Biochemist: A tryptophan sits among phenylalanines at this site on a putative restriction endonuclease domain-containing protein from Cyanophyceae. The target sequence is: MIALSDHSYMTPADYLAWEVQQETRHEYLQGEVYAMAGGTLAHNDITINLISLLKAHLKGTSCKVRASDAQVCIGDRSCYFYPDVVVSCNPQDNRARRFIEFPCVIIEVLSPTTEHYDRGQKFHHYRRLETLRDYLLVSSDRLNVELFHLSDGQKWEFTPYEPDDRVQLASLDFECSIAQIYEDIIFPDPTPTPSIWESSVNAHQDSQSNS

Our starting minibinder is: MKKREYEELEDIALEFLLEIGKKAKGKKFYIYFYDDDDDGDDSFIIFEFVDKDGNTHKYRFDFYFDR

This is the structural model for those sequences.
């Protein structure tokens, strides 16, 4: 996430009018806008797996799953985010044309550069959504799935899944395996290290392969 | 400390607490978020887990801006 206007305040109304004219997406937080970086193919393909699983499960229900071009509006328009996957079962959101206000599930597909923010301060803002029940974090650079489940008001249960576990999104009566989330995924290369470090290690480390 | 720097420290503290909870040998654990909606400085996290022997461990972490 890259700040574009760290010295200029933009009202929510000005943001919405400005954002529809942009070639790339920007998230909005309390007067500031942040450009969204593009994802890897693994990030995209994991997102497709999740949407496919949820779309099949939600068929015939009042719930709708949406992809990363759907905005979520938080805190009386103080924040606008683009989660990778969002589910709402609320009739007002089903009739909405611009943004979602009452999601029950949000899923973020993590990259190394966004992981801390998505787990920390972004989740802080998502907790302001009174309807949110499940916040799922899915890593795109390694097999890692974590769930924050709202069990009692402000009490969030954290579950770090093992590879053989099944993910449950109780708010949707939905279940899938970790393997289904990562079906046909090729993880991207590790985040580059400084060239000097990489050069000094390559002769000894690059021959280490999966056994 | 600037507001952004304080928020980054909160994120680091949360990840540290999650690493501690993972030491509970796969037991689920709970994090209570008491978020201040009014821009106040009294936000805190209560971190609670049950170890493999059934004992409850509870920690409170307060986040505030100290000039």
């Amino acid at each position: 996430m890259i700040a574009l206007s760290d010295h200029s305040y933009m009202t929510p109304a000005d943001y919405l009018a400005w954002e529809v004219q942009q070639e790339t997406r920007h998230e909005y937080l309390q007067g500031e806008v942040y450009a969204m970086a593009g994802g890897t193919l693994a990030h995209n393909d994991i997102t497709i797996n999740l949407i496919s699983l949820l779309k099949a499960h939600l068929k015939g229900t009042s719930c709708k799953v949406r992809a990363s071009d759907a905005q979520v509006c938080i805190g009386d328009r103080s924040c606008y985010f683009y989660p990778d996957v969002v589910v709402s079962c609320n009739p007002q959101d089903n009739r909405a044309r611009r943004f979602i206000e009452f999601p029950c599930v949000i899923i973020e597909v993590l990259s190394p550069t966004t992981e801390h923010y998505d787990r920390g301060q972004k989740f802080h803002h998502y907790r302001r959504l009174e309807t949110l029940r499940d916040y799922l974090l899915v890593s795109s650079d390694r097999l890692n799935v974590e769930l924050f489940h709202l069990s009692d008001g402000q009490k969030w249960e954290f579950t770090p899944y093992e590879p053989d576990d099944r993910v449950q999104l109780a708010s949707l009566d939905f279940e899938c395996s970790i393997a289904q989330i990562y079906e046909d995924i090729i993880f991207p290369d590790p985040t580059p290290t400084p060239s000097i470090w990489e050069s000094s290690v390559n002769a000894h480390q690059d021959s280490q392969s999966n056994s | 400390m600037k507001k952004r720097e304080y928020e980054e420290l909160e994120d680091i503290a949360l990840e540290f607490l999650l690493e501690i909870g993972k030491k509970a040998k796969g037991k689920k654990f709970y994090i209570y978020f008491y978020d201040d909606d009014d821009d106040g400085d009294d936000s805190f996290i209560i971190f609670e887990f049950v170890d493999k022997d059934g004992n409850t461990h509870k920690y409170r972490f307060d986040f505030y801006f100290d000039r």

How do they meet?

Structural biologist: The binder's first strand pairs with the target's Trp156 and Phe158, while its first helix lies across target residues from His116 to Gln121. Target residues here are numbered above 100 unless I say otherwise, and the binder has only 67. Every structure and effect on binding is a computed judgment of a modelled interface, with nothing measured.

Biochemist: The starting sequence is our working design. What does R4V/E10D do in the helix?

Structural biologist: Predicted affinity falls, and no reliable pose emerges. Valine cannot keep Arg4's salt bridge to the target's Glu32, a plausible cost, since Glu10 only grazed Gln121.

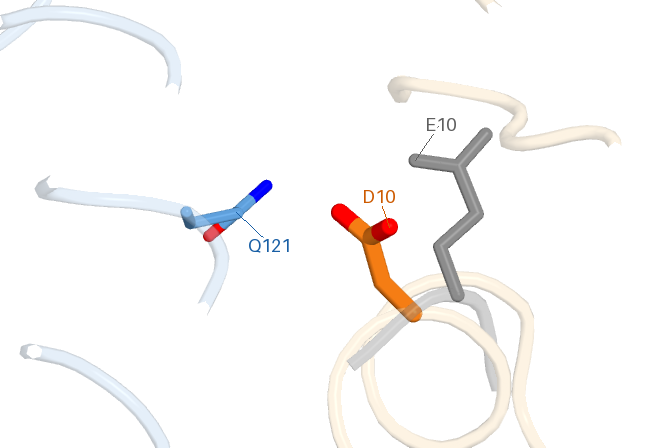
E10D near Gln121, with the old side chain gray, the new one orange and target residues blue. Here and below, any dashes link polar atoms that lie close in one sampled model; the discussion ignores those that don't recur across predictions.

Biochemist: And E8K/F29I, in the helix and strand?

Structural biologist: Predicted affinity rises sharply, making this the working design. Ile29 keeps phenylalanine's packing and backbone hydrogen bond with Phe158, while Lys8 just brushes Gln121. Elsewhere, Leu18 leaves Phe148 and Phe158, but Tyr6 and Glu10 settle against His124, with Glu10 hydrogen bonding to it. That may explain the gain, though neither swap can take sole credit.

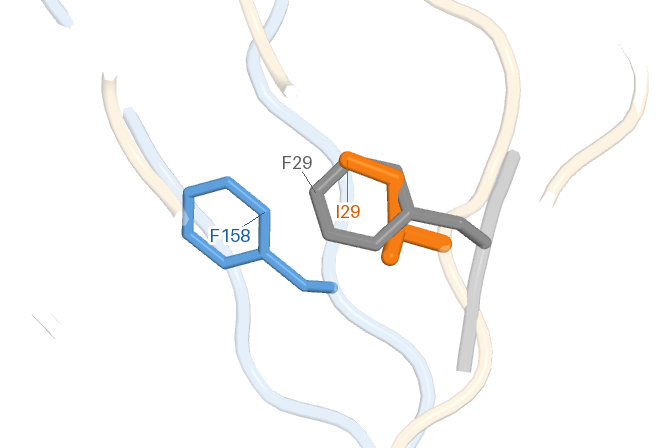
F29I beside Phe158.

Biochemist: What about E10D/K28L?

Structural biologist: Predicted affinity is far lower, with no dependable pose. Glu10 held His124 and formed a salt bridge with Arg127, and Lys28, in the loop before the strand, paired with Glu157. Aspartate shortens one charged side chain and leucine removes the other charge, so both links probably suffer.

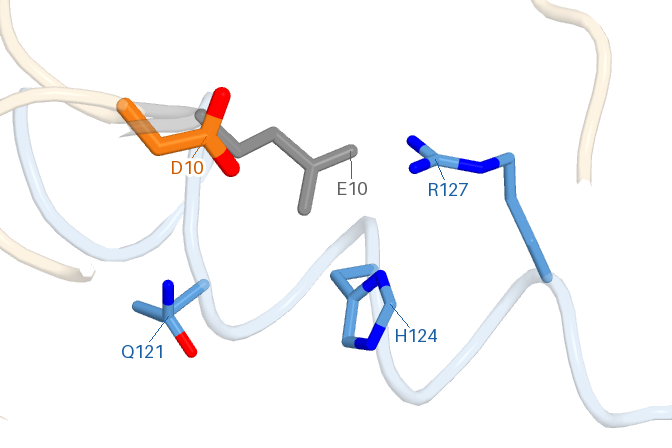
E10D with Gln121, His124 and Arg127.

Biochemist: Suppose the step is E10D/L17G, both helical.

Structural biologist: Predicted affinity falls. The pose shifts, and Asp10 hydrogen bonds to Gln121 in place of His124 and Arg127. Glycine gives up Leu17's packing on Phe148 and Phe158, although Leu18 moves onto them. Glycine may also loosen the helix.

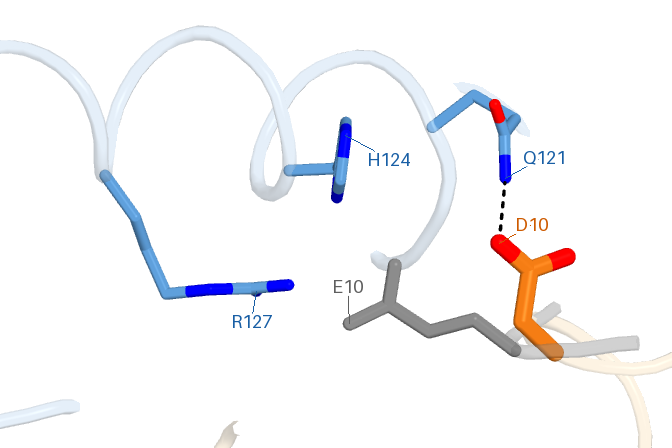
E10D among Gln121, His124 and Arg127.

Biochemist: How does the strand take I31T/F33Y?

Structural biologist: Predicted affinity drops steeply, and the binder cannot be placed with confidence. Ile31 packed on Phe148, Trp156 and Phe158, and Phe33 on Phe123, Arg127 and Trp156. Each swap brings a hydroxyl to a largely nonpolar patch, which probably suits it poorly.

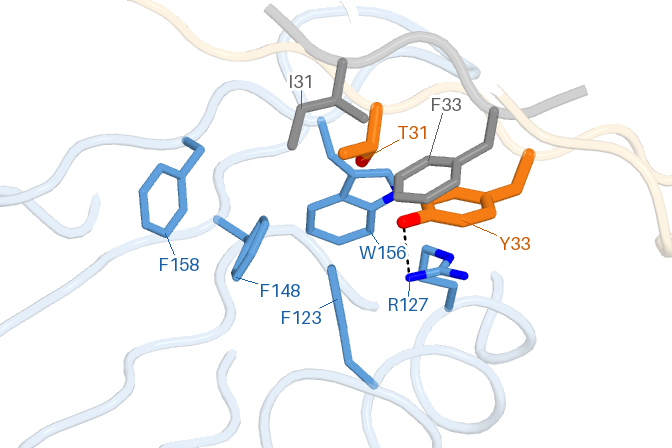
I31T/F33Y with Phe123, Arg127, Phe148, Trp156 and Phe158.

Biochemist: And E10D/F33R?

Structural biologist: This step lowers predicted affinity. Arg33 finds no stable partner where the ring sat, perhaps because Arg127 is also positive. Asp10 hardly reaches His124 and loses the salt bridge.

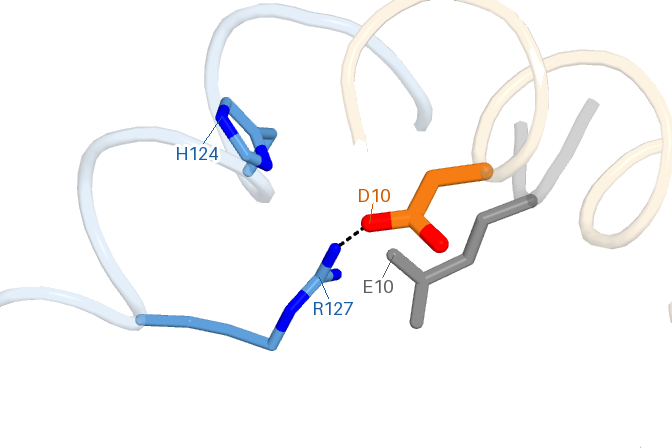
E10D near His124 and Arg127, with the old binder laid onto the new pose.

Biochemist: What comes of E10A/Y30V?

Structural biologist: Predicted affinity is lower. Alanine forfeits Glu10's links to His124 and Arg127. On the strand, Tyr30 lay across Lys155 and Glu157, whereas the smaller valine covers only Lys155. Either loss could matter.

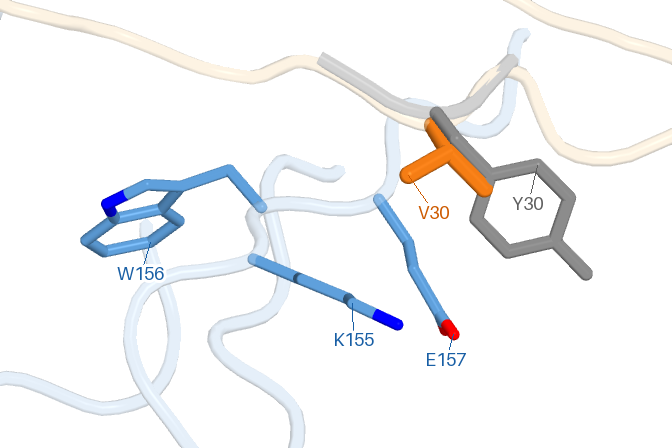
Y30V beside Lys155, Trp156 and Glu157.

Biochemist: Where does D11S/L17A, in the helix, leave us?

Structural biologist: With higher predicted affinity and a new working design. Ser11 stays against Gly120 but drops aspartate's contact with His116 and hydrogen bond to the Gln121 backbone. Ala17 leaves both phenylalanines, while Leu18 reaches Phe158, Lys22 packs on Pro160, and Glu48 pairs with Lys155. Smaller side chains may let the helix seat differently, but the contacts don't clearly explain the gain.

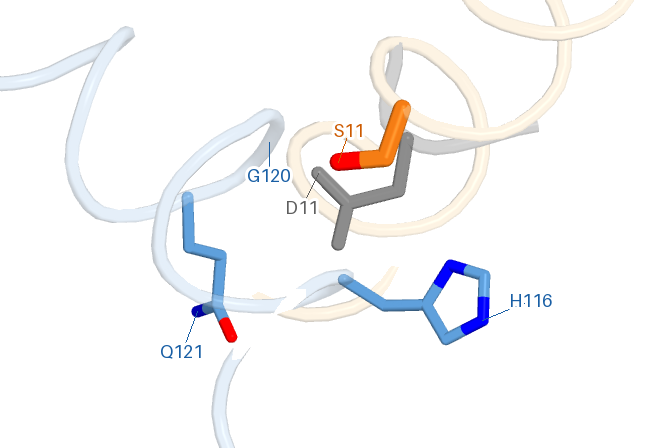
D11S with His116, Gly120 and Gln121.

Biochemist: Staying in the helix, E7D/E15P?

Structural biologist: Predicted affinity falls a long way. Glu7 packed on Gln121, His124 and His125, hydrogen bonding to the last, and aspartate only skims them in a shifted pose. Pro15 loses Glu15's hydrogen bond to His116 and probably distorts the helix, since proline cannot donate a backbone hydrogen bond.

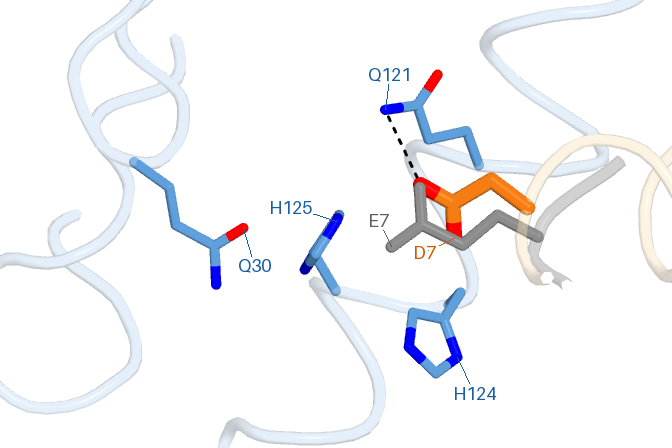
E7D near Gln121, His124 and His125.

Biochemist: And E7I/E15H at the same positions?

Structural biologist: Predicted affinity rises, and both swaps join the working design. Ile7 packs on Gln121 and His124, His15 makes only glancing contact with His116, and Leu14 gains Phe123. Both glutamates' hydrogen bonds go, so they appear dispensable, and nonpolar packing may more than compensate.

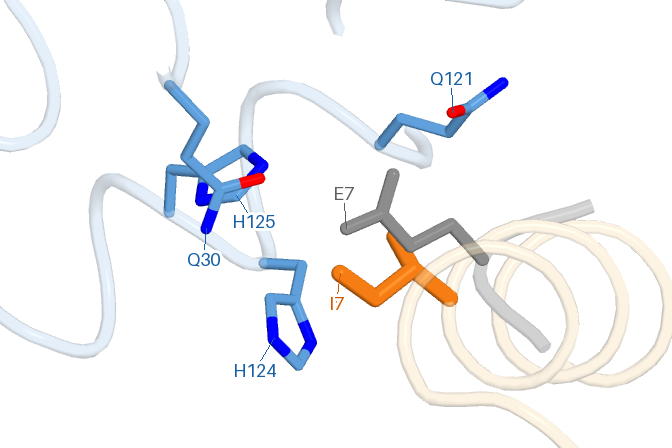
E7I near Gln121, His124 and His125.

Biochemist: What happens with K3R/E10P/Y32H?

Structural biologist: Predicted affinity is much lower. In a shifted pose, Pro10 sits on Gly120, abandoning His124 and Arg127, and Ile7 loses its packing. Arg3 sheds lysine's faint touch on His124, and the strand's His32 rests on Lys155. I suspect the proline, which removes a charge and strains the helix.

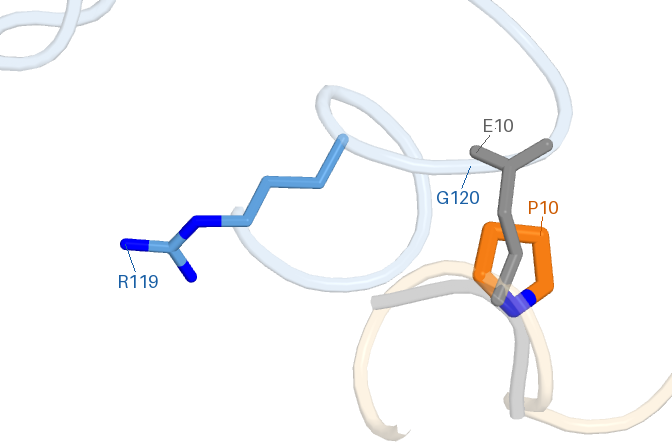
E10P near Arg119 and Gly120, with the old binder laid onto the new pose.

Biochemist: How about Y32E/Y64A?

Structural biologist: Predicted affinity is essentially unchanged, so the working design stands. Tyr32 only brushed Gly153 and Gln154, and its replacement packs on Lys155. Loop position 64 has no lasting contact either way. Neither ring seems essential.

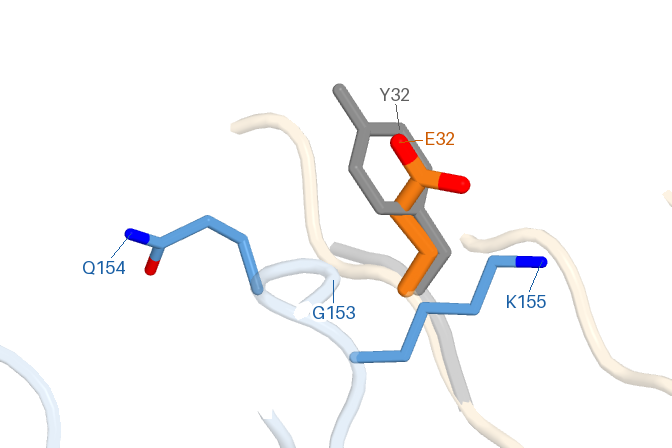
Y32E with Gly153, Gln154 and Lys155.

Biochemist: And K22E/F33L?

Structural biologist: Predicted affinity plunges, leaving no trustworthy pose. Lys22, in the helix, paired with Glu146 and packed on Phe158 and Pro160, so glutamate there would face a like charge. Leucine may also fill Phe33's place less well than a flat ring.

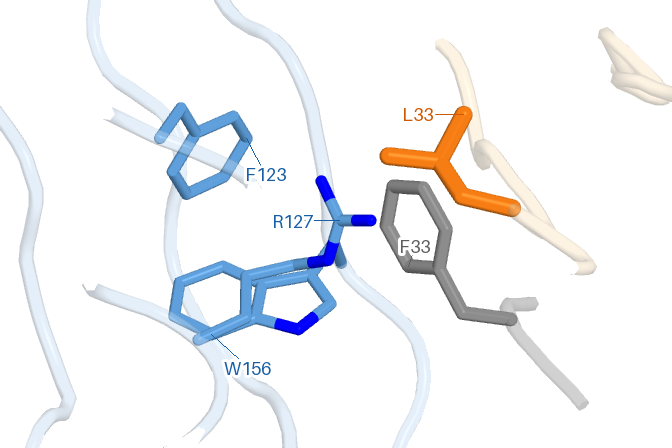
F33L with Phe123, Arg127 and Trp156.

Biochemist: What of L18I/G26A/G40L?

Structural biologist: Predicted affinity is higher, and all three carry forward. In the helix, Ile18 keeps Phe148 and Phe158 and adds Arg119. The loop swaps alter little directly: position 26 still grazes Pro160, and 40 has no steady partner. Lys28 gains a hydrogen bond to Thr159, and Asp35 a salt bridge to Arg127. These additions could account for the rise.

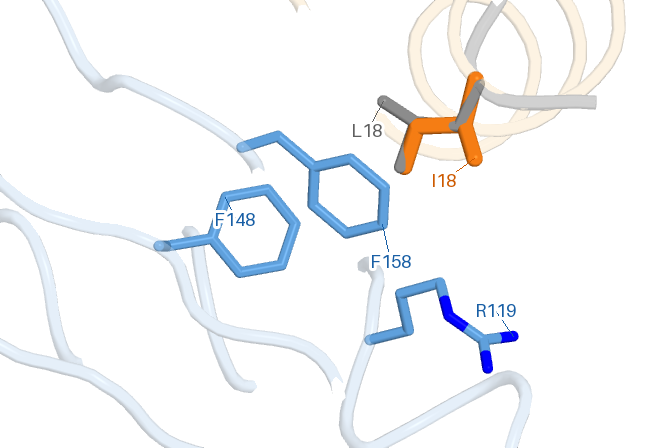
L18I with Arg119, Phe148 and Phe158.

Biochemist: And R4K/I7M/E10R, along the helix?

Structural biologist: Down goes predicted affinity. Lys4 preserves the salt bridge to the target's Glu32, but the pose shifts, Met7 keeps only His124, and Leu14 leaves Phe123 and Phe148. Arg10 puts a positive charge beside Arg127, likely turning attraction into repulsion.

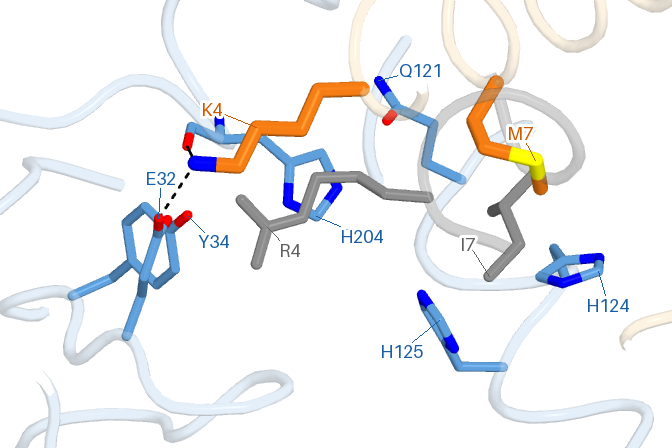
I7M and R4K with the target's Glu32, Gln121, His124 and His125.

Biochemist: What does L14P/K28R do?

Structural biologist: Predicted affinity falls heavily. Arg28 keeps the Glu157 salt bridge but loses Thr159. Pro14 trades Phe123 for Arg119 and Phe158 while retaining Phe148, and the shifted pose pulls Ile7 and Glu10 off His124. A disrupted helix is the likeliest cause.

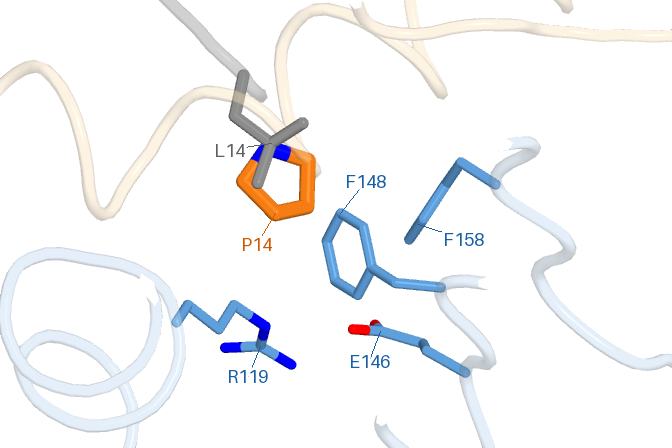
L14P with Arg119, Glu146, Phe148 and Phe158, with the old binder laid onto the new pose.

Biochemist: And K2N/D39N, both in loops?

Structural biologist: Predicted affinity holds about level, and neither swap is kept. These positions make no steady target contact before or after, so their charges probably matter little.

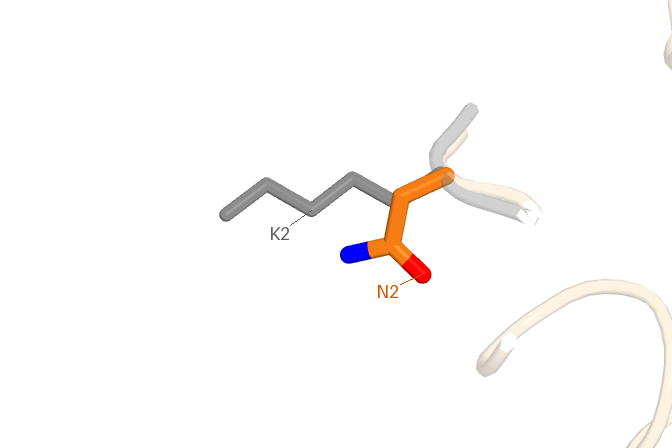
K2N, with no target residue close enough to draw.

Biochemist: Which design is best overall?

Structural biologist: The one from the L18I/G26A/G40L step, with a confidently modelled interface and far higher predicted affinity than the start. Its sequence is: MKKREYIKLESIALHFAIEIGKKAKAKKIYIYFYDDDDDLDDSFIIFEFVDKDGNTHKYRFDFYFDR

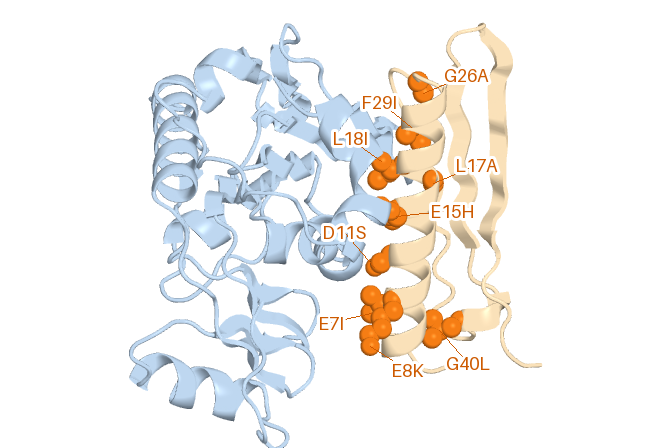
The final complex, with the target pale blue, the binder pale orange and side chains that differ from the start as orange spheres.

Biochemist: So what does this target want from a binder?

Structural biologist: The predictions favor a strand whose Ile29 and Ile31 pair with the backbone of Phe158 and Trp156, with Phe33 against Phe123, Arg127 and Trp156. Alongside it, they favor an intact helix with nonpolar Ile7 on Gln121 and His124, small Ser11 over Gly120, and Leu14 and Ile18 on the target's phenylalanines.

Around that core, they favor complementary charges: a full-length glutamate at 10 for His124 and Arg127, Asp35 also for Arg127, and positive residues at 4, 22 and 28 for the target's Glu32, Glu146 and Glu157. Swaps came in groups, so individual roles remain inferences, but the predictions argue against proline in the helix, polar residues at 31 and 33, shortening Glu10, and placing like charges opposite Arg127 or Glu146.